User: The target is the DWNN domain of the mouse E3 ubiquitin-protein ligase RBBP6. Where does this antibody Fv sit on it?

Target: VHYKFSSKLNYDTVTFDGLHISLCDLKKQIMGREKLKAADSDLQITNAQTKEEYTDDNALIPKNSSVIVRRIP

Starting Fv: VH: EVQLVQSGAEVKKPGESLKISCKGSGYDSRSLIIGWVRQMPGKGLEWMGMIIVYVSDTRYSPSFQGQVTISADKSITTAYLQWSSLKASDTAMYYCARDVNIDGSSVLDPWGQGTLVTVSS VL: DIVMTQTPLSSPVTLGQPASISCRSSQSLLTRKGFSLLSWLQQRPGQPPRLLIYKASDRFSGVPDRFSGSGAGTDFTLKISRVEAEDVGVYYCMQSWDFPVTFGGGTKVEIK

The two are predicted to dock like this:
């Protein structure tokens, strides 16, 4: 999954084995890479192509998806 | 119990269009992924592609890219498989299946009952 | 694309005897977490496929314990310890390591 914070110009990448990753696990990996703590923040994750928000923690995001990330305090 | 219910059998002529459906009963559309699988008469299974119903994100097998269209209507939790111009070689059974993650593994379960498409002159 | 090769094409067995089906992938299906992304499906005559085994060896809910899966990486086996009449059908291995999802060619189990 390629992710970009809305304030940044370039994407970074989360990799995993298999076809897809859950929204919950994707958020955990992004927070880990960006050194954010779950107690202080949550993330809004939006499909970059369709502009639809992923809202269910059990939603599955396929490999090679692109997403836009916003931090929510 | 959750289940996938497909539209009925179709008899078509070459060159005609067709759209078949797969409705998810009892599923939350926010997490539903539907895959489409072809089984030609007497042959094995071929994955055609999939759609994440809620966000309408698709993946196609290279063998089917440009040959079919996969779409969804999240308001009725339904995925579609569509041809603009059928060929006799499109005669097959078409299954939908839920793509789900169990303990880190993508699996296909459950499967719809199948839609038989017959294309003949 | 990951090629899945099944053997045998047909496995006639006597009721109550074991059956063994082999599946080989063209590349490793082993994850960094130590499990393999390989499933086994059963298709009874006139029915859609159903999930039997996932992660190479984990039985899906409601699947009898006479079905067992083994193997890792590229070589996998499905065994039926005592074949029953209801086990007649075609069995497919399926990889979910990468898109496109691919299946083995199928193995027909039948009673002789």
């Amino acid at each position: 999954v390629h992710y970009k914070f809305s304030s940044k110009l370039n994407y970074d990448t989360v990799t995993f084995d298999g076809l897809h990753i859950s929204l919950c696990d994707l958020k955990k990996q992004i927070m880990g890479r960006e050194k954010l703590k779950a107690a202080d923040s949550d993330l809004q994750i939006t499909n970059a192509q369709t502009k639809e928000e992923y809202t269910d923690d059990n939603a599955l995001i396929p490999k090679n998806s692109s997403v836009i990330v916003r931090r929510i305090p | 119990e959750v289940q996938l219910v497909q539209s009925g059998a179709e008899v078509k002529k070459p060159g005609e269009s067709l759209k078949i459906s797969c409705k998810g009963s009892g599923y939350d559309s926010r997490s539903l992924i539907i895959g489409w699988v072809r089984q030609m008469p007497g042959k094995g299974l071929e994955w055609m592609g999939m759609i994440i119903v809620y966000v309408s994100d698709t993946r196609y097998s290279p063998s089917f890219q440009g040959q079919v269209t996969i779409s969804a209507d999240k308001s009725i939790t339904t995925a579609y498989l569509q041809w603009s111009s059928l060929k006799a070689s499109d005669t097959a059974m078409y299954y939908c299946a839920r793509d789900v993650n169990i303990d880190g593994s993508s699996v296909l379960d459950p499967w719809g009952q199948g839609t038989l498409v017959t294309v003949s002159s | 694309d990951i090629v899945m090769t099944q053997t045998p094409l047909s496995s006639p067995v006597t009721l109550g005897q074991p059956a063994s089906i082999s599946c080989r992938s063209s590349q490793s299906l082993l994850t960094r977490k130590g499990f393999s992304l390989l499933s086994w499906l059963q298709q009874r005559p006139g029915q859609p496929p159903r999930l039997l085994i996932y992660k190479a060896s984990d039985r899906f809910s409601g699947v009898p314990d006479r079905f067992s899966g083994s193997g890792a990486g590229t070589d996998f086996t499905l065994k039926i310890s005592r074949v029953e009449a209801e086990d007649v059908g075609v069995y497919y291995c399926m990889q979910s390591w990468d898109f496109p999802v691919t299946f083995g060619g199928g193995t027909k189990v039948e009673i002789k």

Advisor: It covers strands and loops around target D17–H20, N47–D56 and L60–S65. All structures and binding effects here are computed, with nothing measured. Numbering is sequential along each chain, not an antibody scheme. Each trial is compared with the parent sequence, the best so far.

User: What does heavy-chain R59→W with light-chain R32→K/D98→W do?

Advisor: R59 hydrogen-bonds to target K63 and S65, while R32 and D98 form salt bridges with target D17 and K63. The variant ranks lower. The replacements touch the target but lose those bonds, suggesting that packing alone compensates poorly.

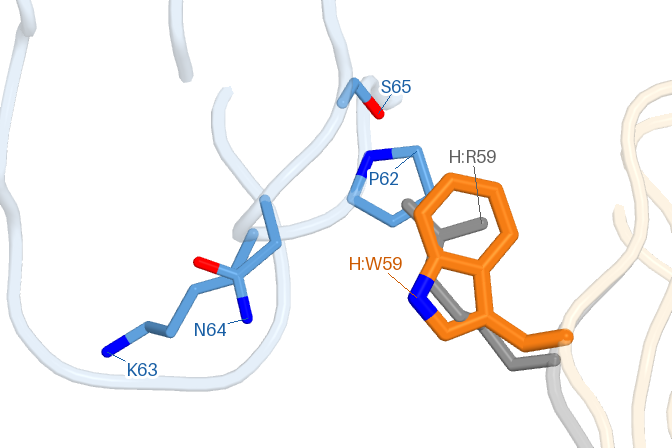
Heavy-chain R59→W is shown by target P62–S65, with the old side chain gray, the new orange and the target blue. In every panel, a dashed line is a polar contact in that particular model; the description keeps to bonds found in a majority of the models.

User: And heavy-chain I52→V with light-chain W97→M?

Advisor: I52 rests on target P62; W97 touches target D17 and makes a backbone hydrogen bond to K63. This is expected to be a stronger binder and becomes the parent sequence. Those contacts persist, and M97 adds a backbone-to-backbone bond with target G18, possibly securing that loop, though either substitution could be responsible.

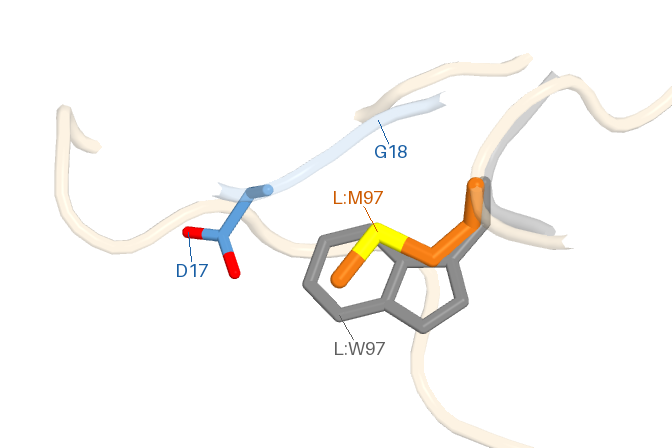
Light-chain W97→M appears beside target D17 and G18.

User: What about heavy-chain D57→L with light-chain M97→F/D98→Q?

Advisor: D57 hydrogen-bonds to target N47 and S65, M97 to G18 and K63, and D98 pairs with K63. The result probably ranks lower. Leucine reaches target P62, but both light-chain replacements merely graze the target, so their lost bonds may matter.

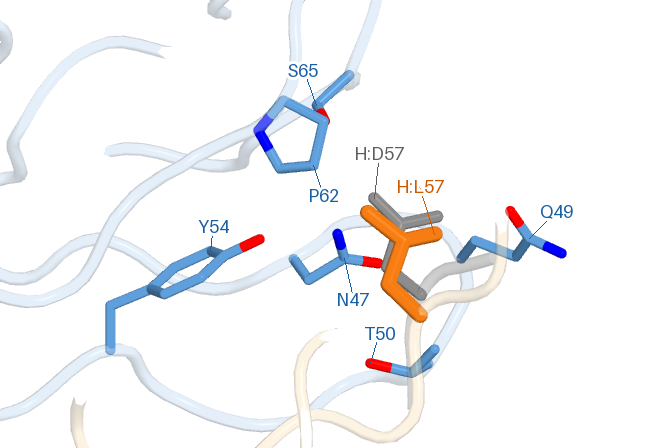
Heavy-chain D57→L faces target N47, P62 and S65.

User: Heavy-chain R30→K/D99→E?

Advisor: R30 skims target T55, D56 and A59; D99 hydrogen-bonds to target H20. The ranking is essentially unchanged. Both replacements preserve charge and contacts, which likely explains it.

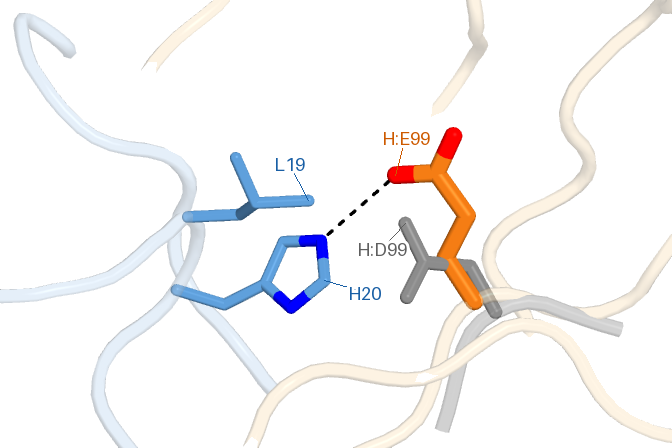
Heavy-chain D99→E lies by target L19 and H20.

User: Heavy-chain R30→K with light-chain R32→T?

Advisor: R30 is peripheral, whereas R32 touches target F16 and salt-bridges D17. This ranks about level. Threonine hydrogen-bonds to target D17 and keeps the backbone bond there, so the salt bridge seems dispensable.

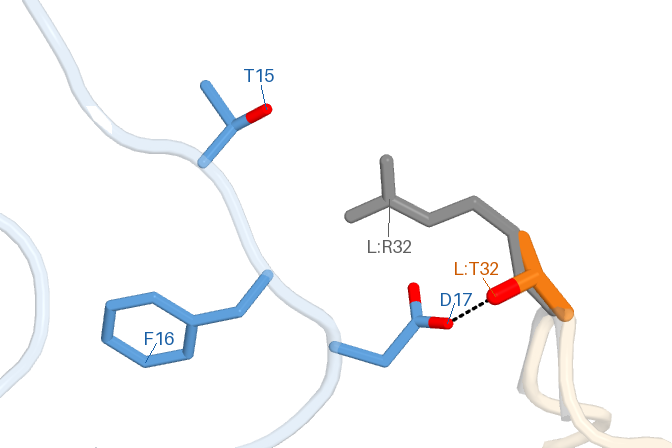
Light-chain R32→T sits near target T15–D17.

User: Heavy-chain D57→T with light-chain T31→K?

Advisor: D57 bonds to target N47 and S65, and T31 lies against target D17. Predicted binding is about the same. T57 contacts target P62 and K31 stays on D17, suggesting that packing can replace the aspartate's bonds.

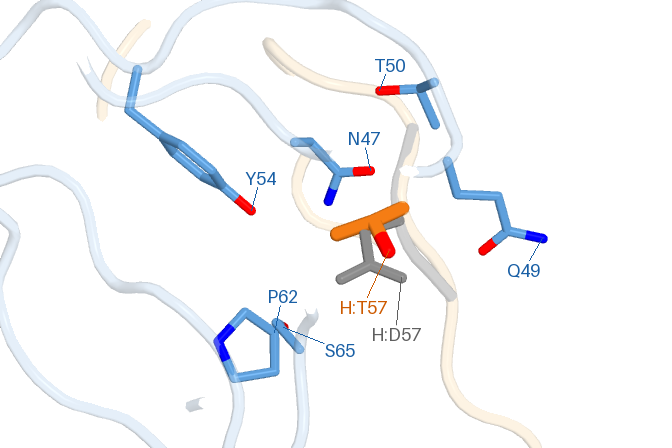
Heavy-chain D57→T faces target N47, P62 and S65.

User: How does heavy-chain V52→I/D99→E with light-chain R32→S fare?

Advisor: The old residues meet target P62, H20 and F16/D17, respectively. This is expected to be a much weaker binder. I52 and E99 keep their partners, while serine retains only the backbone bond to target D17. Since E99 and losing that salt bridge are tolerated elsewhere, the larger isoleucine is a suspect, though its contacts show no cause.

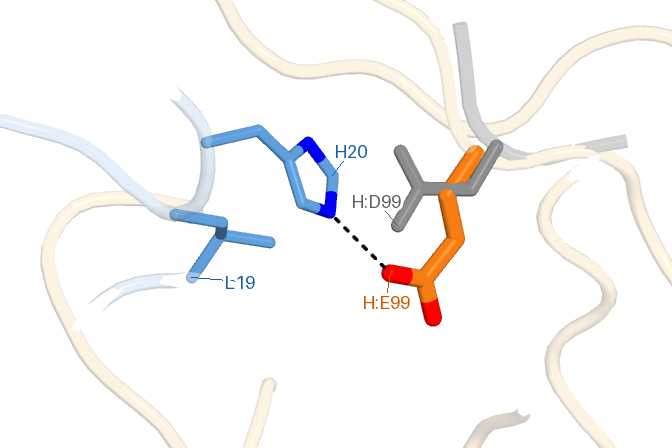
Heavy-chain D99→E appears with target L19 and H20.

User: Light-chain T31→Y/M97→L?

Advisor: Both old residues touch target D17, and M97 bonds to target G18 and K63. The pair ranks lower. Tyrosine keeps its contact, but leucine loses both backbone bonds, perhaps because its branched side chain fits less well than flexible methionine.

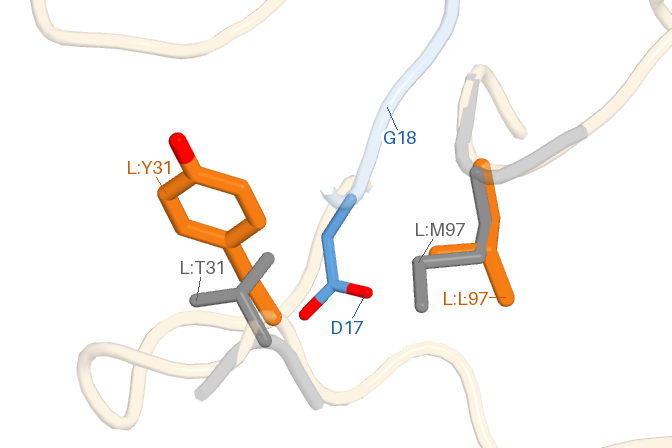
Light-chain T31→Y/M97→L is drawn with target D17 and G18.

User: Heavy-chain V55→D/D99→S?

Advisor: V55 lies against target E52 and Y54, with a backbone bond to T50; D99 bonds to target H20. A weaker binder is expected. Serine keeps its bond, while D55 trades the target T50 bond for one to Y54. Placing a negative charge beside target E52 may be the cost.

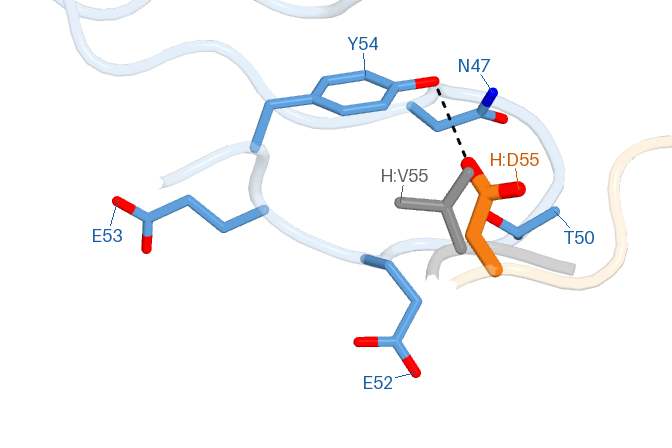
Heavy-chain V55→D sits among target T50, E52 and Y54.

User: Heavy-chain V52→E/D99→T with light-chain T31→H?

Advisor: These positions contact target P62, H20 and D17, respectively. The variant ranks far lower. H31 keeps its contact, T99 touches target H20 without bonding, and E52 leaves target P62. A charge plausibly suits that nonpolar ring poorly.

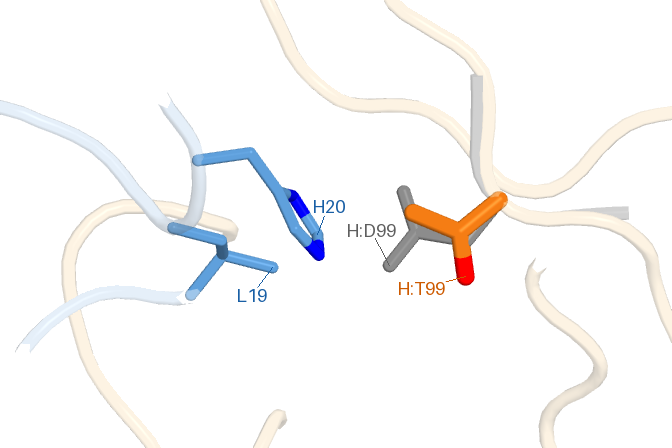
Heavy-chain D99→T lies by target L19 and H20.

User: Light-chain L37→R/M97→L?

Advisor: L37 only brushes target D17 and G18, while M97 bonds to target G18 and K63. This ranks lower. Arginine gains a bond to the target D17 backbone, but L97 again loses methionine's bonds, making it the likelier liability.

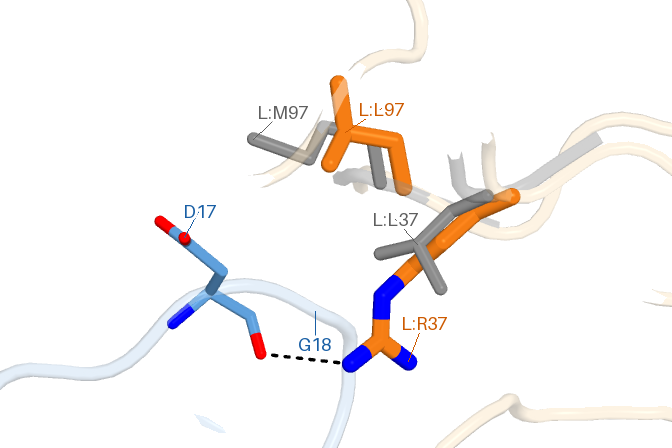
Light-chain L37→R/M97→L appears beside target D17 and G18.

User: What about heavy-chain I33→V/D99→E/N101→L?

Advisor: I33 and N101 touch target L60, and D99 bonds to target H20. The combination ranks higher and becomes the parent sequence. V33 keeps its contact, E99 both bonds to and presses against target H20, and L101 spans target I21 and L60. Leucine plausibly suits this nonpolar patch better than asparagine, although its effect is not isolated.

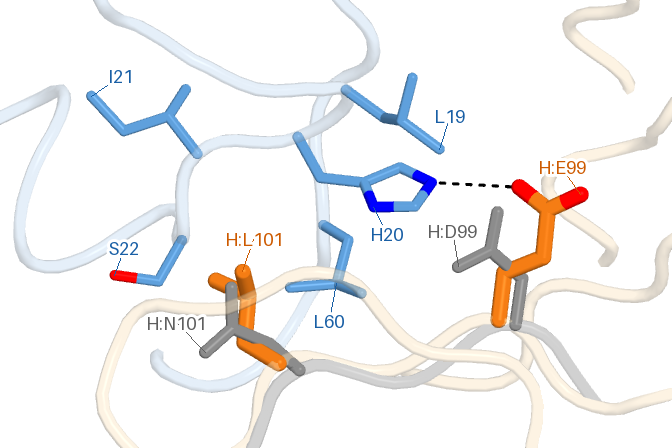
Heavy-chain D99→E/N101→L is shown with target H20, I21 and L60.

User: Heavy-chain D57→F/I102→L?

Advisor: D57 bonds to target N47 and S65; I102 has no lasting target contact. This is expected to be a slightly stronger binder and becomes the parent sequence. Phenylalanine spreads across target N47, Q49, P62 and S65, while L102 still lacks a steady partner. Broader packing may just outweigh the lost hydrogen bonds.

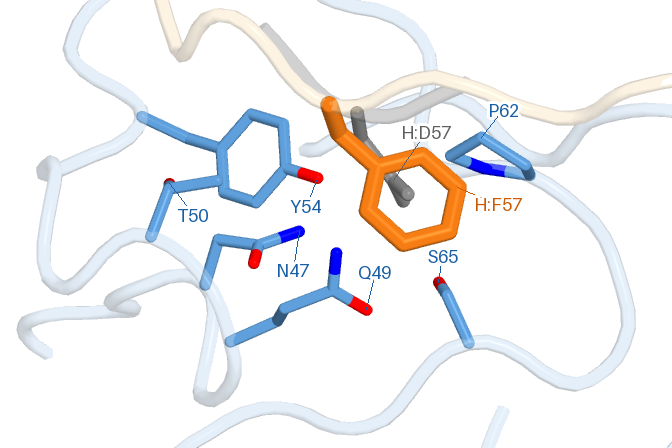
Heavy-chain D57→F faces target N47, Q49, P62 and S65.

User: Heavy-chain F57→H/E99→M with light-chain R32→L?

Advisor: F57 covers that patch, E99 bonds to target H20, and R32 engages target T15–D17. The ranking hardly moves. Histidine bonds to target N47 and touches P62, methionine lies against target H20, and leucine keeps the backbone bond to target D17. Neither removed charge appears essential.

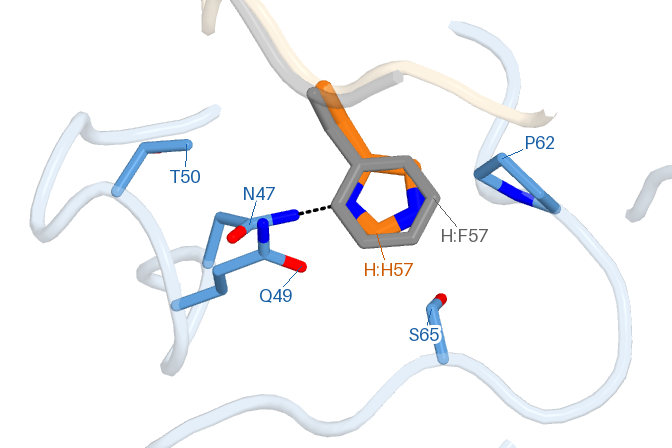
Heavy-chain F57→H sits near target N47 and P62.

User: Heavy-chain S31→F/E99→I with light-chain R32→Y?

Advisor: The old residues meet target N58, H20 and T15–D17, respectively. A much weaker binder is expected. F31 touches target D56 instead, I99 contacts target H20, and Y32 keeps only the backbone bond. The previous trial tolerates similar polar losses, so bulk or shape may matter, but the contacts leave this unexplained.

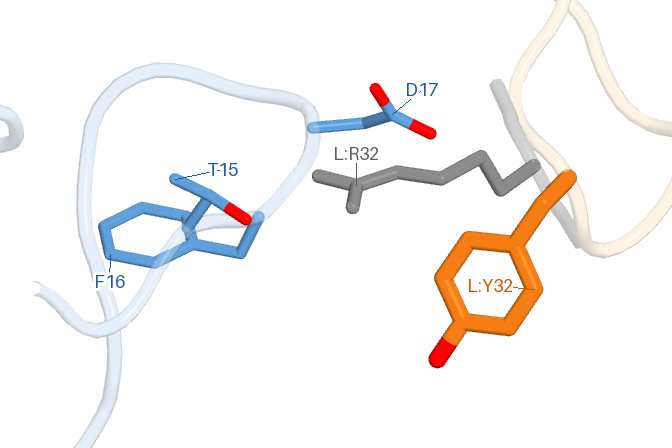
Light-chain R32→Y appears beside target T15–D17.

User: Heavy-chain S106→Y with light-chain T31→R?

Advisor: S106 touches target L19 and bonds to its backbone; T31 touches target D17. This ranks lower. Arginine keeps that contact, and tyrosine covers target G18–H20, bonding to the H20 backbone. However, heavy-chain M50 loses target P62, so the added bulk may shift the interface.

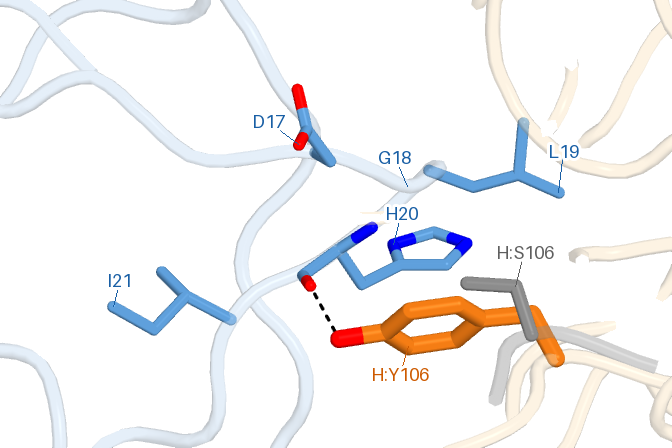
Heavy-chain S106→Y is drawn with target D17–I21.

User: Heavy-chain M50→H/V55→W/S106→Y?

Advisor: M50 rests on target P62, V55 on target N47, E52 and Y54, and S106 on target L19. The variant ranks far lower. Its placement is too uncertain to assign contacts; crowding by three rings is only a guess.

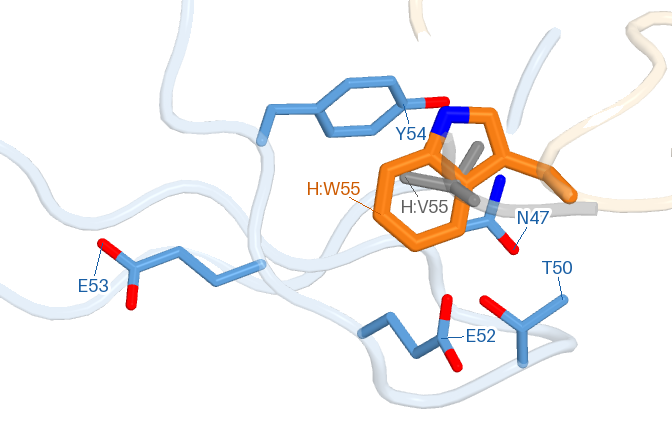
Heavy-chain V55→W is shown with target N47, E52 and Y54.

User: Heavy-chain E99→P with light-chain M97→E?

Advisor: E99 bonds to target H20, and M97 to target G18 and K63. Predicted binding stays about level. Proline touches target H20, while E97 bonds to both of methionine's partners. Its new salt bridge with target K63 may offset repulsion from target D17.

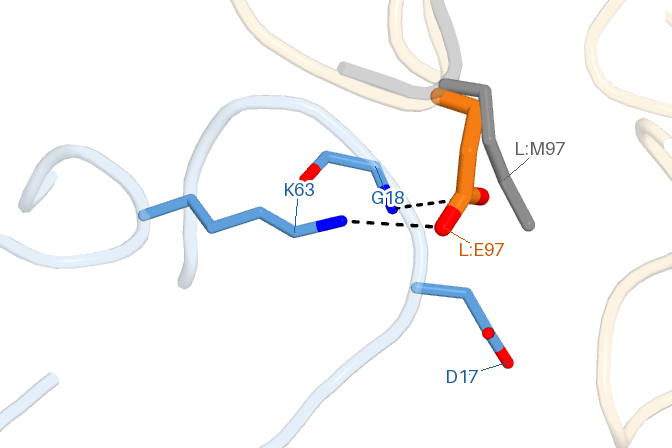
Light-chain M97→E sits among target D17, G18 and K63.

User: Which design ranks highest overall?

Advisor: It carries heavy-chain I33→V/I52→V/D57→F/D99→E/N101→L/I102→L and light-chain W97→M. It is expected to be a much stronger binder than the start, with a confidently predicted interface.

Final Fv: VH: EVQLVQSGAEVKKPGESLKISCKGSGYDSRSLVIGWVRQMPGKGLEWMGMIVVYVSFTRYSPSFQGQVTISADKSITTAYLQWSSLKASDTAMYYCAREVLLDGSSVLDPWGQGTLVTVSS VL: DIVMTQTPLSSPVTLGQPASISCRSSQSLLTRKGFSLLSWLQQRPGQPPRLLIYKASDRFSGVPDRFSGSGAGTDFTLKISRVEAEDVGVYYCMQSMDFPVTFGGGTKVEIK

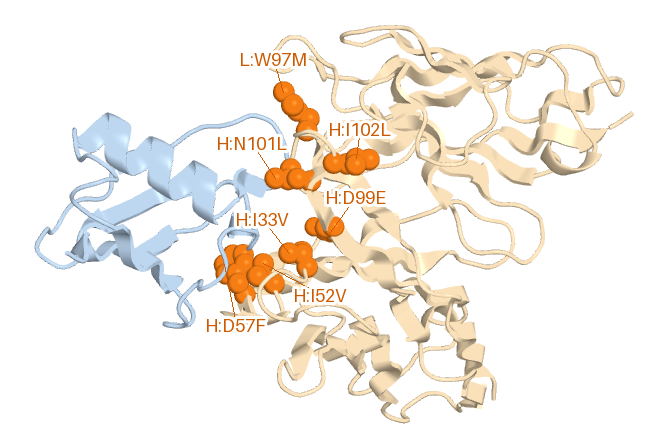
The final complex shows the target pale blue, the binder pale orange and the substituted side chains as orange spheres.

User: What does this target want from a binder?

Advisor: The predictions favor nonpolar side chains over target L60 and P62: heavy-chain V33, L101, M50 and V52, with a ring at heavy-chain 57 and valine at 55 nearby. Along target D17–H20, they favor a small heavy-chain S106 and backbone bonds from light-chain 32 and 97. Methionine or glutamate at light-chain 97 links target G18 and K63, and light-chain D98 pairs with that lysine. Heavy-chain 99 contacts target H20 but need not hydrogen-bond.

They disfavor acids at heavy-chain 52 and 55, large aromatics at heavy-chain 59 and 106, and leucine or probably phenylalanine at light-chain 97. Every trial combines substitutions, so each single-position preference remains an inference.